User: How can a small helical binder grip a site on bacterial shikimate kinase where greasy patches lie among charged side chains and exposed loop backbone?

The target: MKASGARRVLLVGFMGSGKSSVGRKLASQLGWRFEDVDEVITRESGMSVPEIFESSGEPFFRDEEHRRTQQALNQDGVVIATGGGWATVPARLDEVPNGTVTIWLSVSPEEVIRRVGDLKGIRPLLGCADPLEKARDLLEQRSDSYSRAEHKVDTDGFSVEDVSVRILEILQANNPRNGME

The starting minibinder: MAERIAQGFEIMGLSDEEGLKLFIIFLMFMDYVEKEGLENVTFEEFKDFYHQRYPDAPEDIIEAAYRLYKRLQ

Predicted complex (target, then binder):
């Protein structure tokens, strides 16, 4: 019987949900390692981002993303941020090893609009702009996949610190404590 | 289409606010090209579109985005 608490945390979510920022903060608070799978692939491949994307294309990156996510899932004491597309493959979130807490970092379409509001030329497009509608539709389509995570943590209007504290509360609720006795 | 674009940006390792901004600019560019009826956009024109909206955008990411754009044509 391993410890009844979490041995690792897997963060999933759309780009801009804060997986890397929240993951780093959470790992620091837990005294754990943080691993952003996509950063690891980029750093260790020996290829530039354009080269990875152009030559081998999506199949190579998806294979490496899966392989490295699986490697991280075999370790204890790690917070893992995986690419937004990793969780869209059926069964992946359902098949994580025992001791893994899976968390969907959720962002609304309205918050996406707010987070990009500093871009020049974006303000006239707020409302019924076609590019923002496409982003909204994609977020809605992704929700089925991400909702298979054990926990959903809303990020709208919360700081990285606030979100990481909420995750710590979730982890404590999943871990027997002195107060349960 | 938007799913294929998002997958491209996720491959670039852009999962935070910076990635989101670069992804939205890409969607703005696709809309601009369609509305203006543009064909054969050069990398310099594409890069200028990005820098007008995000002057500090990393050039290697803009180059990767341009390659994605060309593949979607």
């Amino acid at each position: 019987m391993k410890a009844s608490g979490a041995r690792r945390v897997l963060l999933v979510g759309f780009m801009g949900s804060g997986k890397s920022s929240v993951g780093r903060k959470l790992a620091s608070q837990l005294g754990w390692r943080f691993e952003d799978v996509d950063e690891v692939i980029t750093r260790e491949s020996g290829m530039s981002v354009p080269e990875i994307f152009e030559s081998s294309g999506e199949p190579f990156f998806r294979d490496e993303e899966h392989r490295r996510t699986q490697q991280a899932l075999n370790q204890d004491g790690v917070v893992i941020a995986t690419g937004g597309g990793w969780a869209t493959v059926p069964a992946r979130l359902d098949e994580v090893p025992n001791g893994t807490v899976t968390i969907w970092l959720s962002v609304s379409p309205e918050e996406v609009i707010r987070r990009v509001g500093d871009l020049k030329g974006i303000r006239p497009l707020l409302g019924c702009a076609d590019p923002l509608e496409k982003a909204r539709d994609l977020l809605e389509q992704r929700s089925d996949s991400y909702s298979r995570a054990e926990h959903k943590v809303d990020t709208d209007g919360f700081s990285v610190e606030d979100v990481s504290v909420r995750i710590l509360e979730i982890l404590q609720a999943n871990n027997p404590r002195n107060g349960m006795e | 289409m938007a799913e294929r674009i998002a997958q491209g940006f996720e491959i670039m390792g852009l999962s935070d606010e910076e990635g989101l901004k670069l992804f939205i600019i890409f969607l703005m560019f696709m809309d601009y090209v369609e509305k203006e009826g543009l064909e054969n956009v050069t990398f310099e024109e594409f890069k200028d579109f990005y820098h007008q909206r995000y002057p500090d955008a990393p050039e290697d990411i803009i180059e990767a985005a341009y390659r994605l754009y060309k593949r979607l044509q």

Model: It has to cover nonpolar surface while compensating polar groups for the water they lose. All structures and outcomes here are computed, so they are plausible guesses rather than measurements.

User: Each candidate modifies the current lead, the best design so far. What does p.Arg71Asp do?

Model: Arg71, in helix 4, rests against target Phe53 and hydrogen-bonds to its backbone. Predicted affinity is essentially unchanged, so the starting design stays. Aspartate only grazes that residue, suggesting the bond is dispensable.

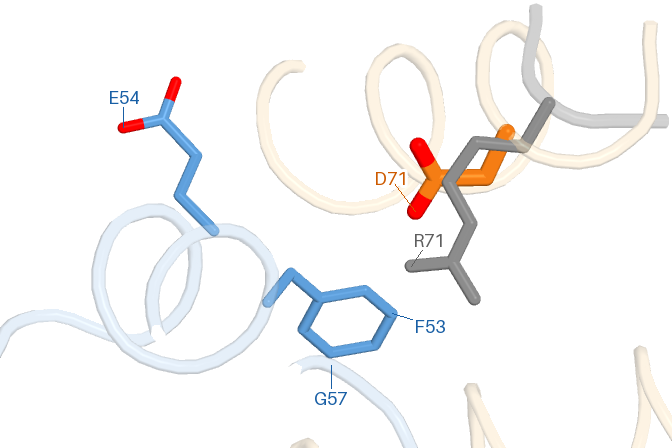
The p.Arg71Asp swap, old side chain gray and new orange, with target Phe53, Glu54 and Gly57 in blue. Here and below, any dashes link polar atoms that lie close in one sampled model; the text counts only contacts that most of the models share.

User: And p.Gln52Met + p.Arg67Ser?

Model: Gln52 in helix 3 brushes target Lys120; Arg67 in helix 4 contacts target Pro50 and forms a salt bridge with Glu54. The pair is computed to be neutral and is dropped. Methionine stays peripheral and serine loses the bridge, which apparently contributes little.

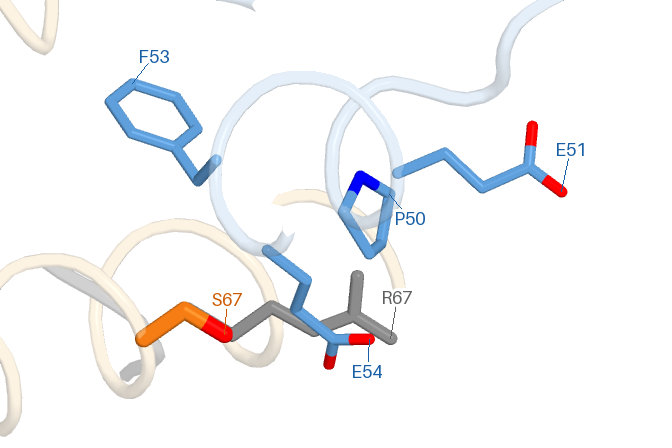
The p.Arg67Ser swap beside target Pro50, Phe53 and Glu54.

User: What about p.Leu20Phe + p.Arg67Glu?

Model: Leu20 in helix 2 meets target Gly16, Val112 and Val116, while Arg67 bridges to target Glu54. Predicted binding holds level, and the current lead stands. The ring reaches target Phe14 and Met15, but glutamate faces the like-charged Glu54. These effects may cancel, or both may be small.

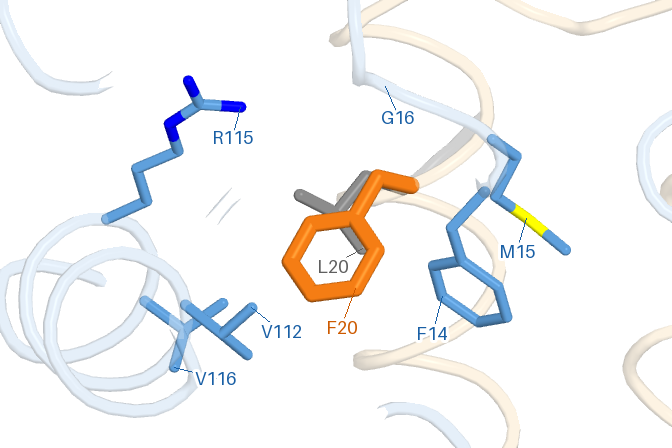
The p.Leu20Phe swap among target Phe14, Met15, Val112 and Val116.

User: How does p.Glu63Asp fare?

Model: Glu63 in helix 4 leans on target Pro50. No real affinity change is expected, so glutamate stays. The shorter aspartate loses that contact, probably a minor one.

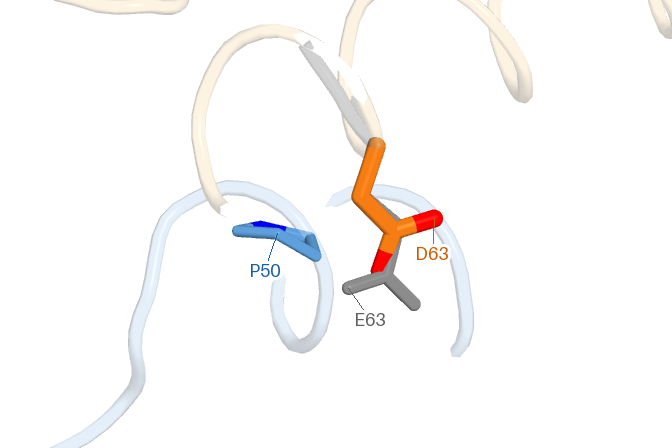
The p.Glu63Asp swap near target Pro50.

User: And p.Tyr54Lys?

Model: Tyr54, in a binder loop, touches target Leu119. This swap is expected to enhance affinity and enters the current lead. Lysine keeps the contact, and binder Ile24 now reaches the same leucine, so the benefit may come from neighboring packing.

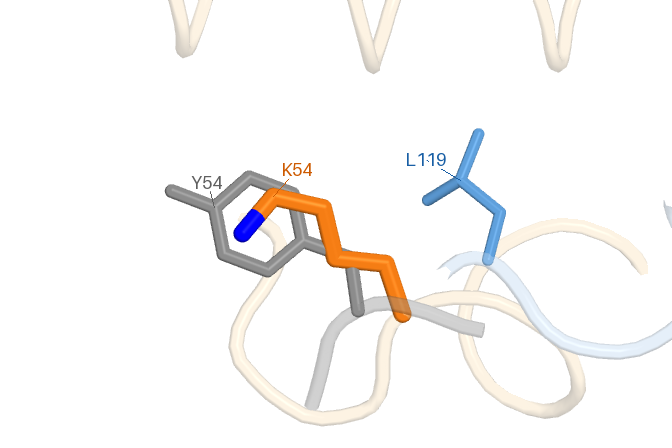
The p.Tyr54Lys swap beside target Leu119.

User: What happens with p.Glu17Arg + p.Asp31Glu?

Model: Both lie in helix 2, Glu17 skimming target Gly16 and Arg115, and Asp31 touching target Pro131 near Asp130. The candidate is predicted to bind worse and is set aside. Glu31 gains a salt bridge to target Lys134, but Arg17 lies against target Arg115. Repulsion between the arginines is a plausible cause.

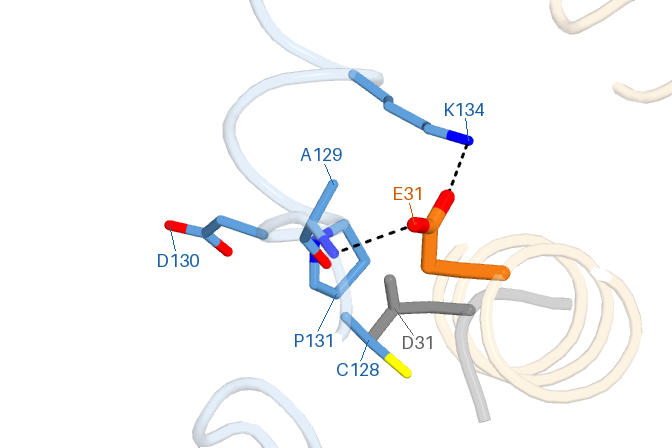
The p.Asp31Glu swap near target Cys128, Asp130, Pro131 and Lys134.

User: What about p.Met12Asp?

Model: Met12 in helix 1 nestles against target Val49 and Phe53. The predicted loss is large, so methionine stays. The variant cannot be placed reliably on the target, probably because burying a carboxylate in this greasy patch is costly.

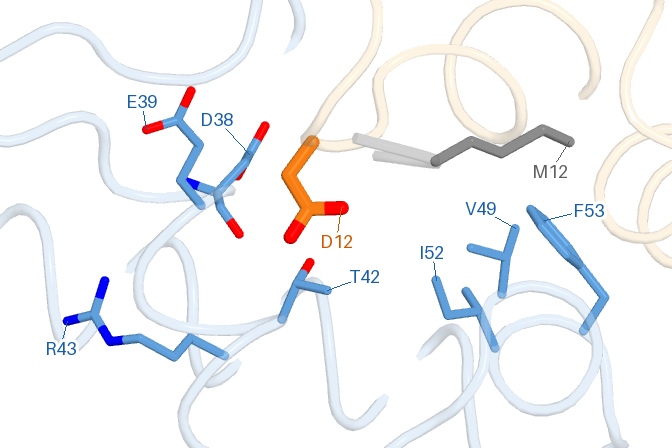
The p.Met12Asp variant overlaid on the earlier pose, near target Asp38, Val49 and Phe53.

User: And p.Glu10Ser + p.Arg71Tyr?

Model: Glu10 in helix 1 contacts target Met15 and Gly84, hydrogen-bonds to the Gly85 backbone and pairs with Arg142. Binder Arg71 engages target Phe53 and Glu58. The combination is computed to be unfavorable and is discarded. Tyrosine lies across target Phe53, Glu54 and Glu58, but serine gives up glutamate's network, the likelier source of harm.

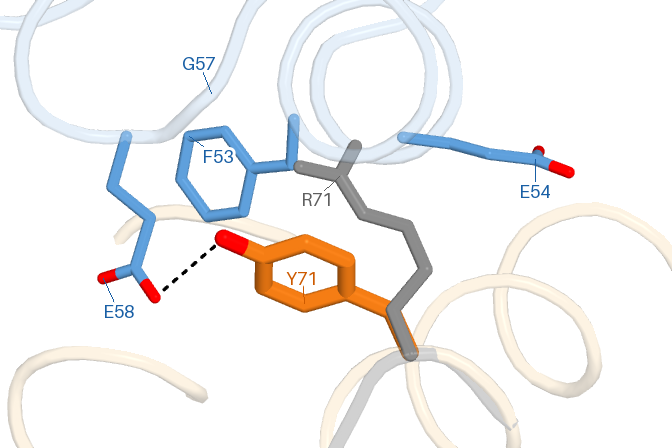
The p.Arg71Tyr swap by target Phe53, Glu54 and Glu58, with the old binder overlaid on the new pose.

User: What does p.Phe23Trp + p.Leu68Ile do?

Model: Phe23 in helix 2 lies against target Met15 and Leu138, and Leu68 in helix 4 against target Phe53. This candidate is inferior by the score and is not kept. Tryptophan adds target Phe14 and Ala135 and isoleucine retains Phe53, yet binder Glu10 loses its bond to target Gly85. The bulkier ring may nudge the binder out of position.

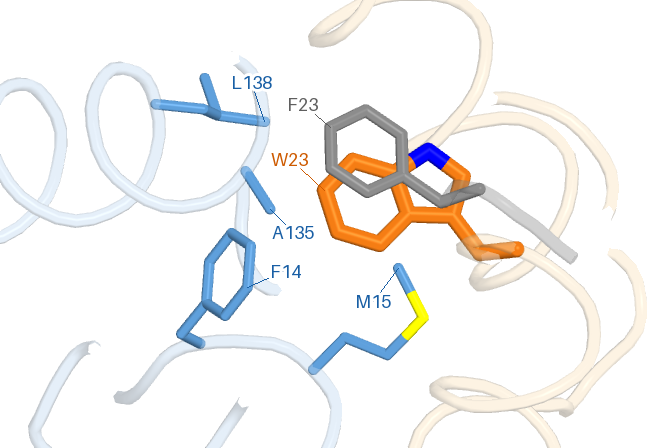
The p.Phe23Trp swap among target Phe14, Met15, Ala135 and Leu138.

User: How about p.Ile11Ala + p.Arg71Tyr?

Model: Ile11 in helix 1 touches target Ile52, Phe53, Glu58 and Phe61, sharing Phe53 and Glu58 with binder Arg71. The result is a predicted gain, and both swaps carry forward. Alanine sits against target Asp38, Val49 and Phe61, while binder Tyr71 hydrogen-bonds to target Glu58 and binder Arg4 gains a salt bridge to it. A smaller residue may let helix 1 settle better, though neither swap is isolated.

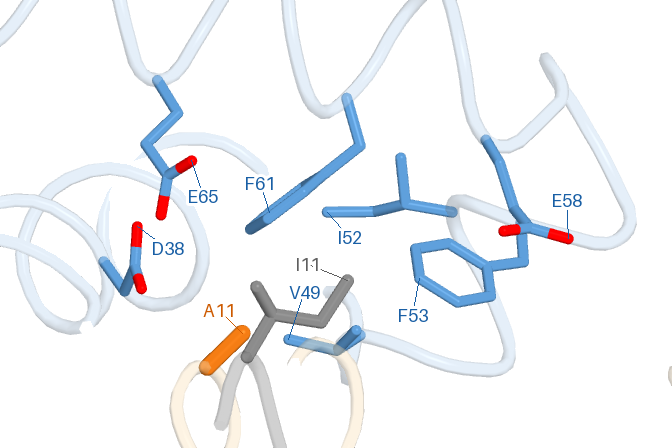
The p.Ile11Ala swap near target Asp38, Val49, Phe53 and Phe61.

User: And p.Arg67Glu + p.Leu68Phe?

Model: Arg67 now touches target Pro50 and bridges to Glu51 and Glu54; its neighbor Leu68 meets target Phe53. The candidate is predicted to bind better and becomes the current lead. Glutamate keeps only the Pro50 contact, and phenylalanine stays on Phe53. Aromatic packing is a plausible explanation, although the swaps arrive together.

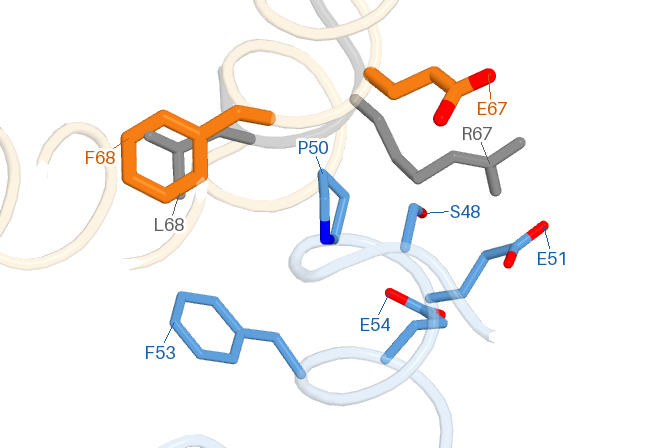
The p.Arg67Glu + p.Leu68Phe swaps by target Pro50, Glu51, Phe53 and Glu54.

User: What happens with p.Ser15Glu + p.Ala64Glu?

Model: Ser15, in a binder loop, shares a backbone hydrogen bond with target Gly16, and Ala64 in helix 4 grazes target Pro50. The pair is computed to be favorable, and both are kept. Glu15 preserves the bond and pairs with target Lys19, despite nearby Asp36, while binder Glu64 rests on target Pro50. Either new contact could account for the gain.

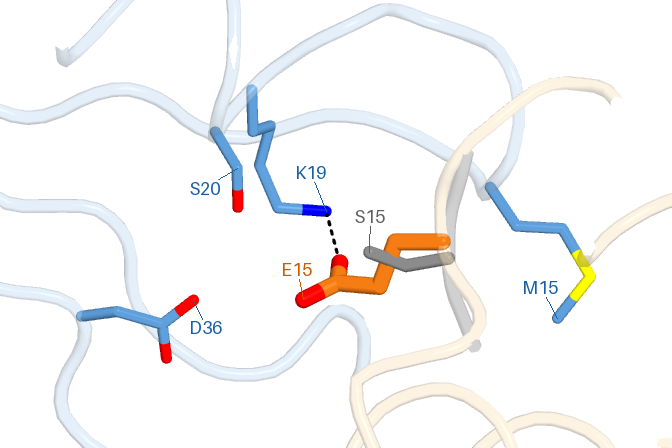
The p.Ser15Glu swap near target Met15, Lys19 and Asp36.

User: How does p.Phe23Glu fare?

Model: Phe23 spans target Met15 and Leu138. The swap is expected to reduce affinity sharply, so the ring stays. Glutamate loses Leu138, and binder Glu3 loses its bridge to target Arg142. This nonpolar patch probably tolerates charge poorly.

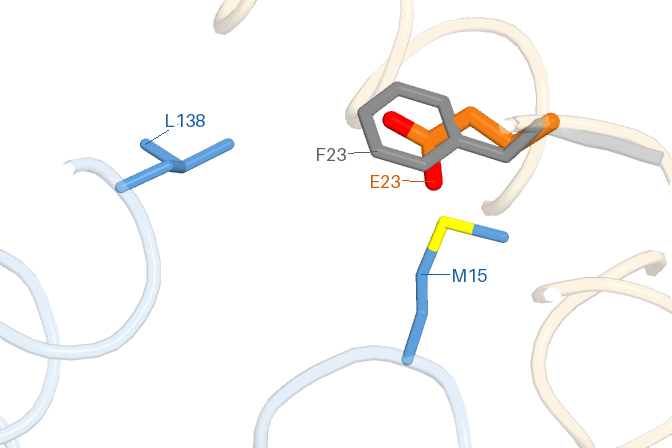
The p.Phe23Glu swap beside target Met15 and Leu138.

User: What about p.Arg4Met + p.Glu10Arg?

Model: Both helix 1 residues form salt bridges, Arg4 with target Glu58 and Glu10 with target Arg142. A large predicted loss leaves the current lead in place. No trustworthy bound arrangement emerges. Both charge pairings are removed, and arginine at position 10 would likely repel target Arg142.

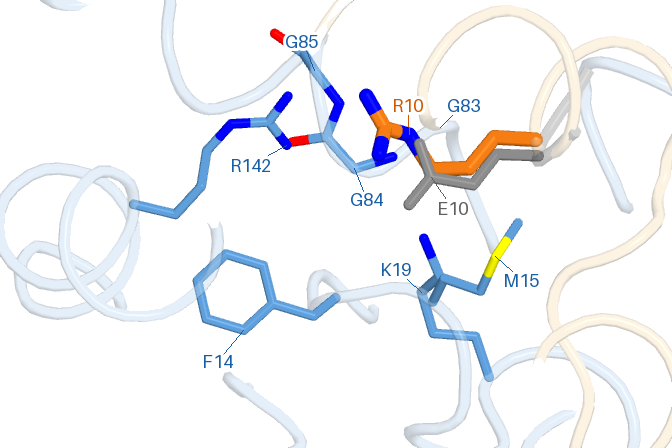
The p.Glu10Arg swap near target Met15, Gly84 and Arg142.

User: And p.Gln7Phe?

Model: Gln7 in helix 1 hydrogen-bonds to target Arg62 and touches Gly85. Computed affinity is about the same, so glutamine remains. The ring contacts target Phe53, Phe61 and Arg62, perhaps trading polar bonds for packing of similar worth.

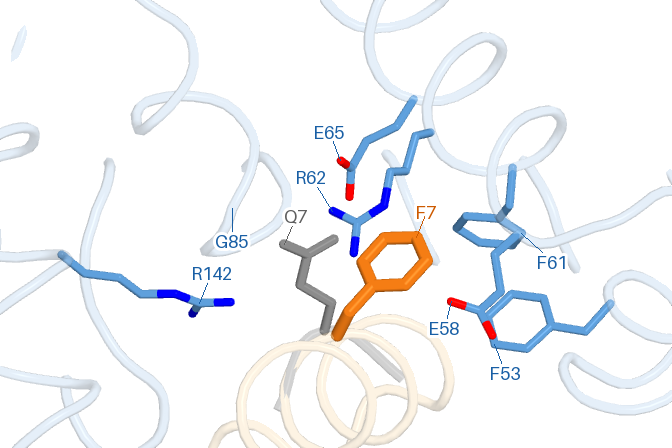
The p.Gln7Phe swap among target Phe53, Phe61 and Arg62.

User: What does p.Gln52His do?

Model: Gln52 only skims target Lys120. The candidate ties by the score and is dropped. Histidine is just as peripheral, like methionine earlier, suggesting that this position matters little.

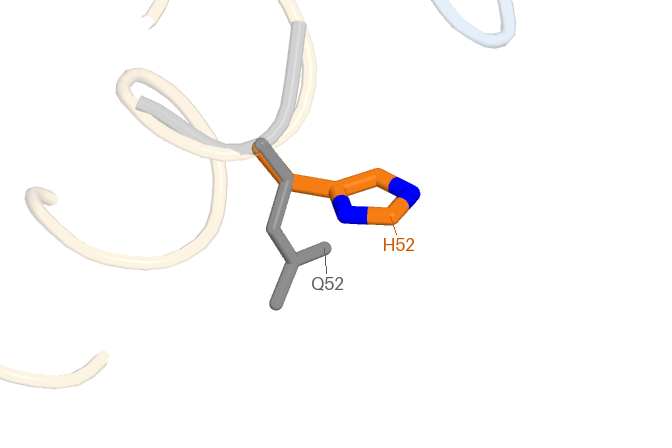
The p.Gln52His swap, with no target residue close enough to draw.

User: How about p.Arg4Glu + p.Tyr71Phe?

Model: Both residues hold target Glu58, Arg4 by a salt bridge and Tyr71 by a hydrogen bond. The pair is expected to reduce affinity and is set aside. Glu4 finds no stable partner, and Phe71 keeps only target Phe53. Releasing target Glu58 from both sides is the likely cost, though each swap's share is unknown.

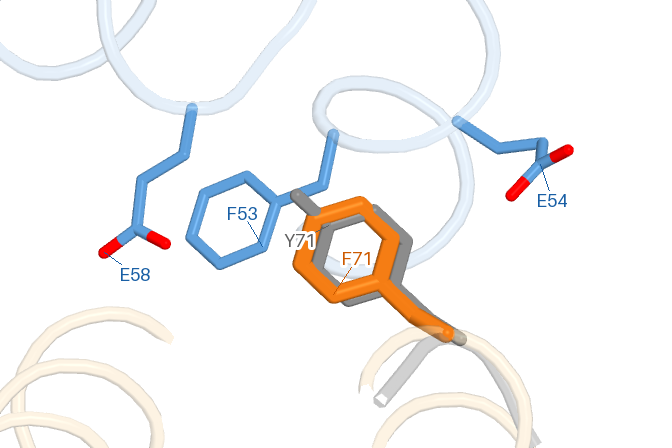
The p.Tyr71Phe swap beside target Phe53, Glu54 and Glu58.

User: And p.Glu17Arg + p.Phe68Trp?

Model: Glu17 lies against target Arg115, and Phe68 against target Phe53. This candidate is predicted to bind far worse, so neither swap stays. Arginine again meets target Arg115, tryptophan spreads onto target Val49 and Pro50, and binder Gln7 loses a backbone bond to target Arg62. Like charges and excess bulk may both contribute.

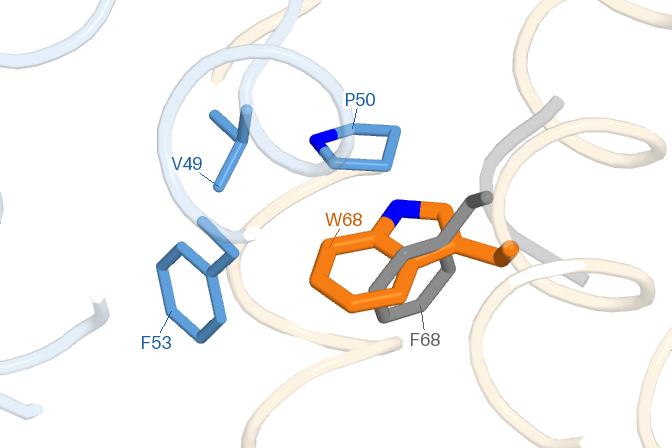
The p.Phe68Trp swap by target Val49, Pro50 and Phe53.

User: Which design comes out best?

Model: It carries p.Ile11Ala + p.Ser15Glu + p.Tyr54Lys + p.Ala64Glu + p.Arg67Glu + p.Leu68Phe + p.Arg71Tyr. It is predicted to bind far better than the start, with a confidently modelled interface.

Its sequence: MAERIAQGFEAMGLEDEEGLKLFIIFLMFMDYVEKEGLENVTFEEFKDFYHQRKPDAPEDIIEEAYEFYKYLQ

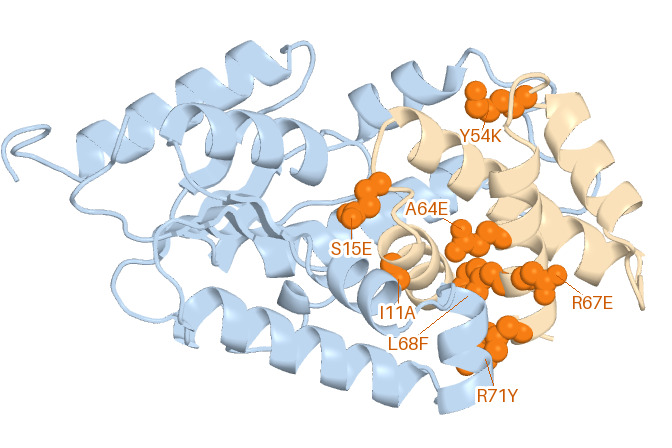
The final complex, target pale blue and binder pale orange, with side chains that differ from the start as orange spheres.

User: What does this target want from a binder?

Model: The predictions favor nonpolar anchors flanked by matched charges. In helix 1, that means a greasy Met12 on target Val49 and Pro50, acidic Glu3 and Glu10 facing target Arg142, and a basic Arg4 facing target Glu58. A small Ala11 is favored together with Tyr71, which also hydrogen-bonds to that glutamate.

Helix 2 lays hydrophobic Leu20, Phe23, Ile24 and Met28 across target Met15, Val116, Leu119, Pro131 and Leu138, while Phe68 and Tyr71 in helix 4 cover target Phe53. In the binder's loops, Lys54 is preferred to tyrosine beside target Leu119, and Glu15, adopted together with Glu64, pairs with target Lys19. Binder positions 7, 52, 63 and 67 appear more forgiving.

The predictions argue most clearly against acidic residues at binder positions 12 and 23. With less certainty, because those swaps come in pairs, they also disfavor replacing Glu10, abandoning target Glu58, placing arginine at position 17 beside target Arg115, and enlarging Phe23 or Phe68 to tryptophan.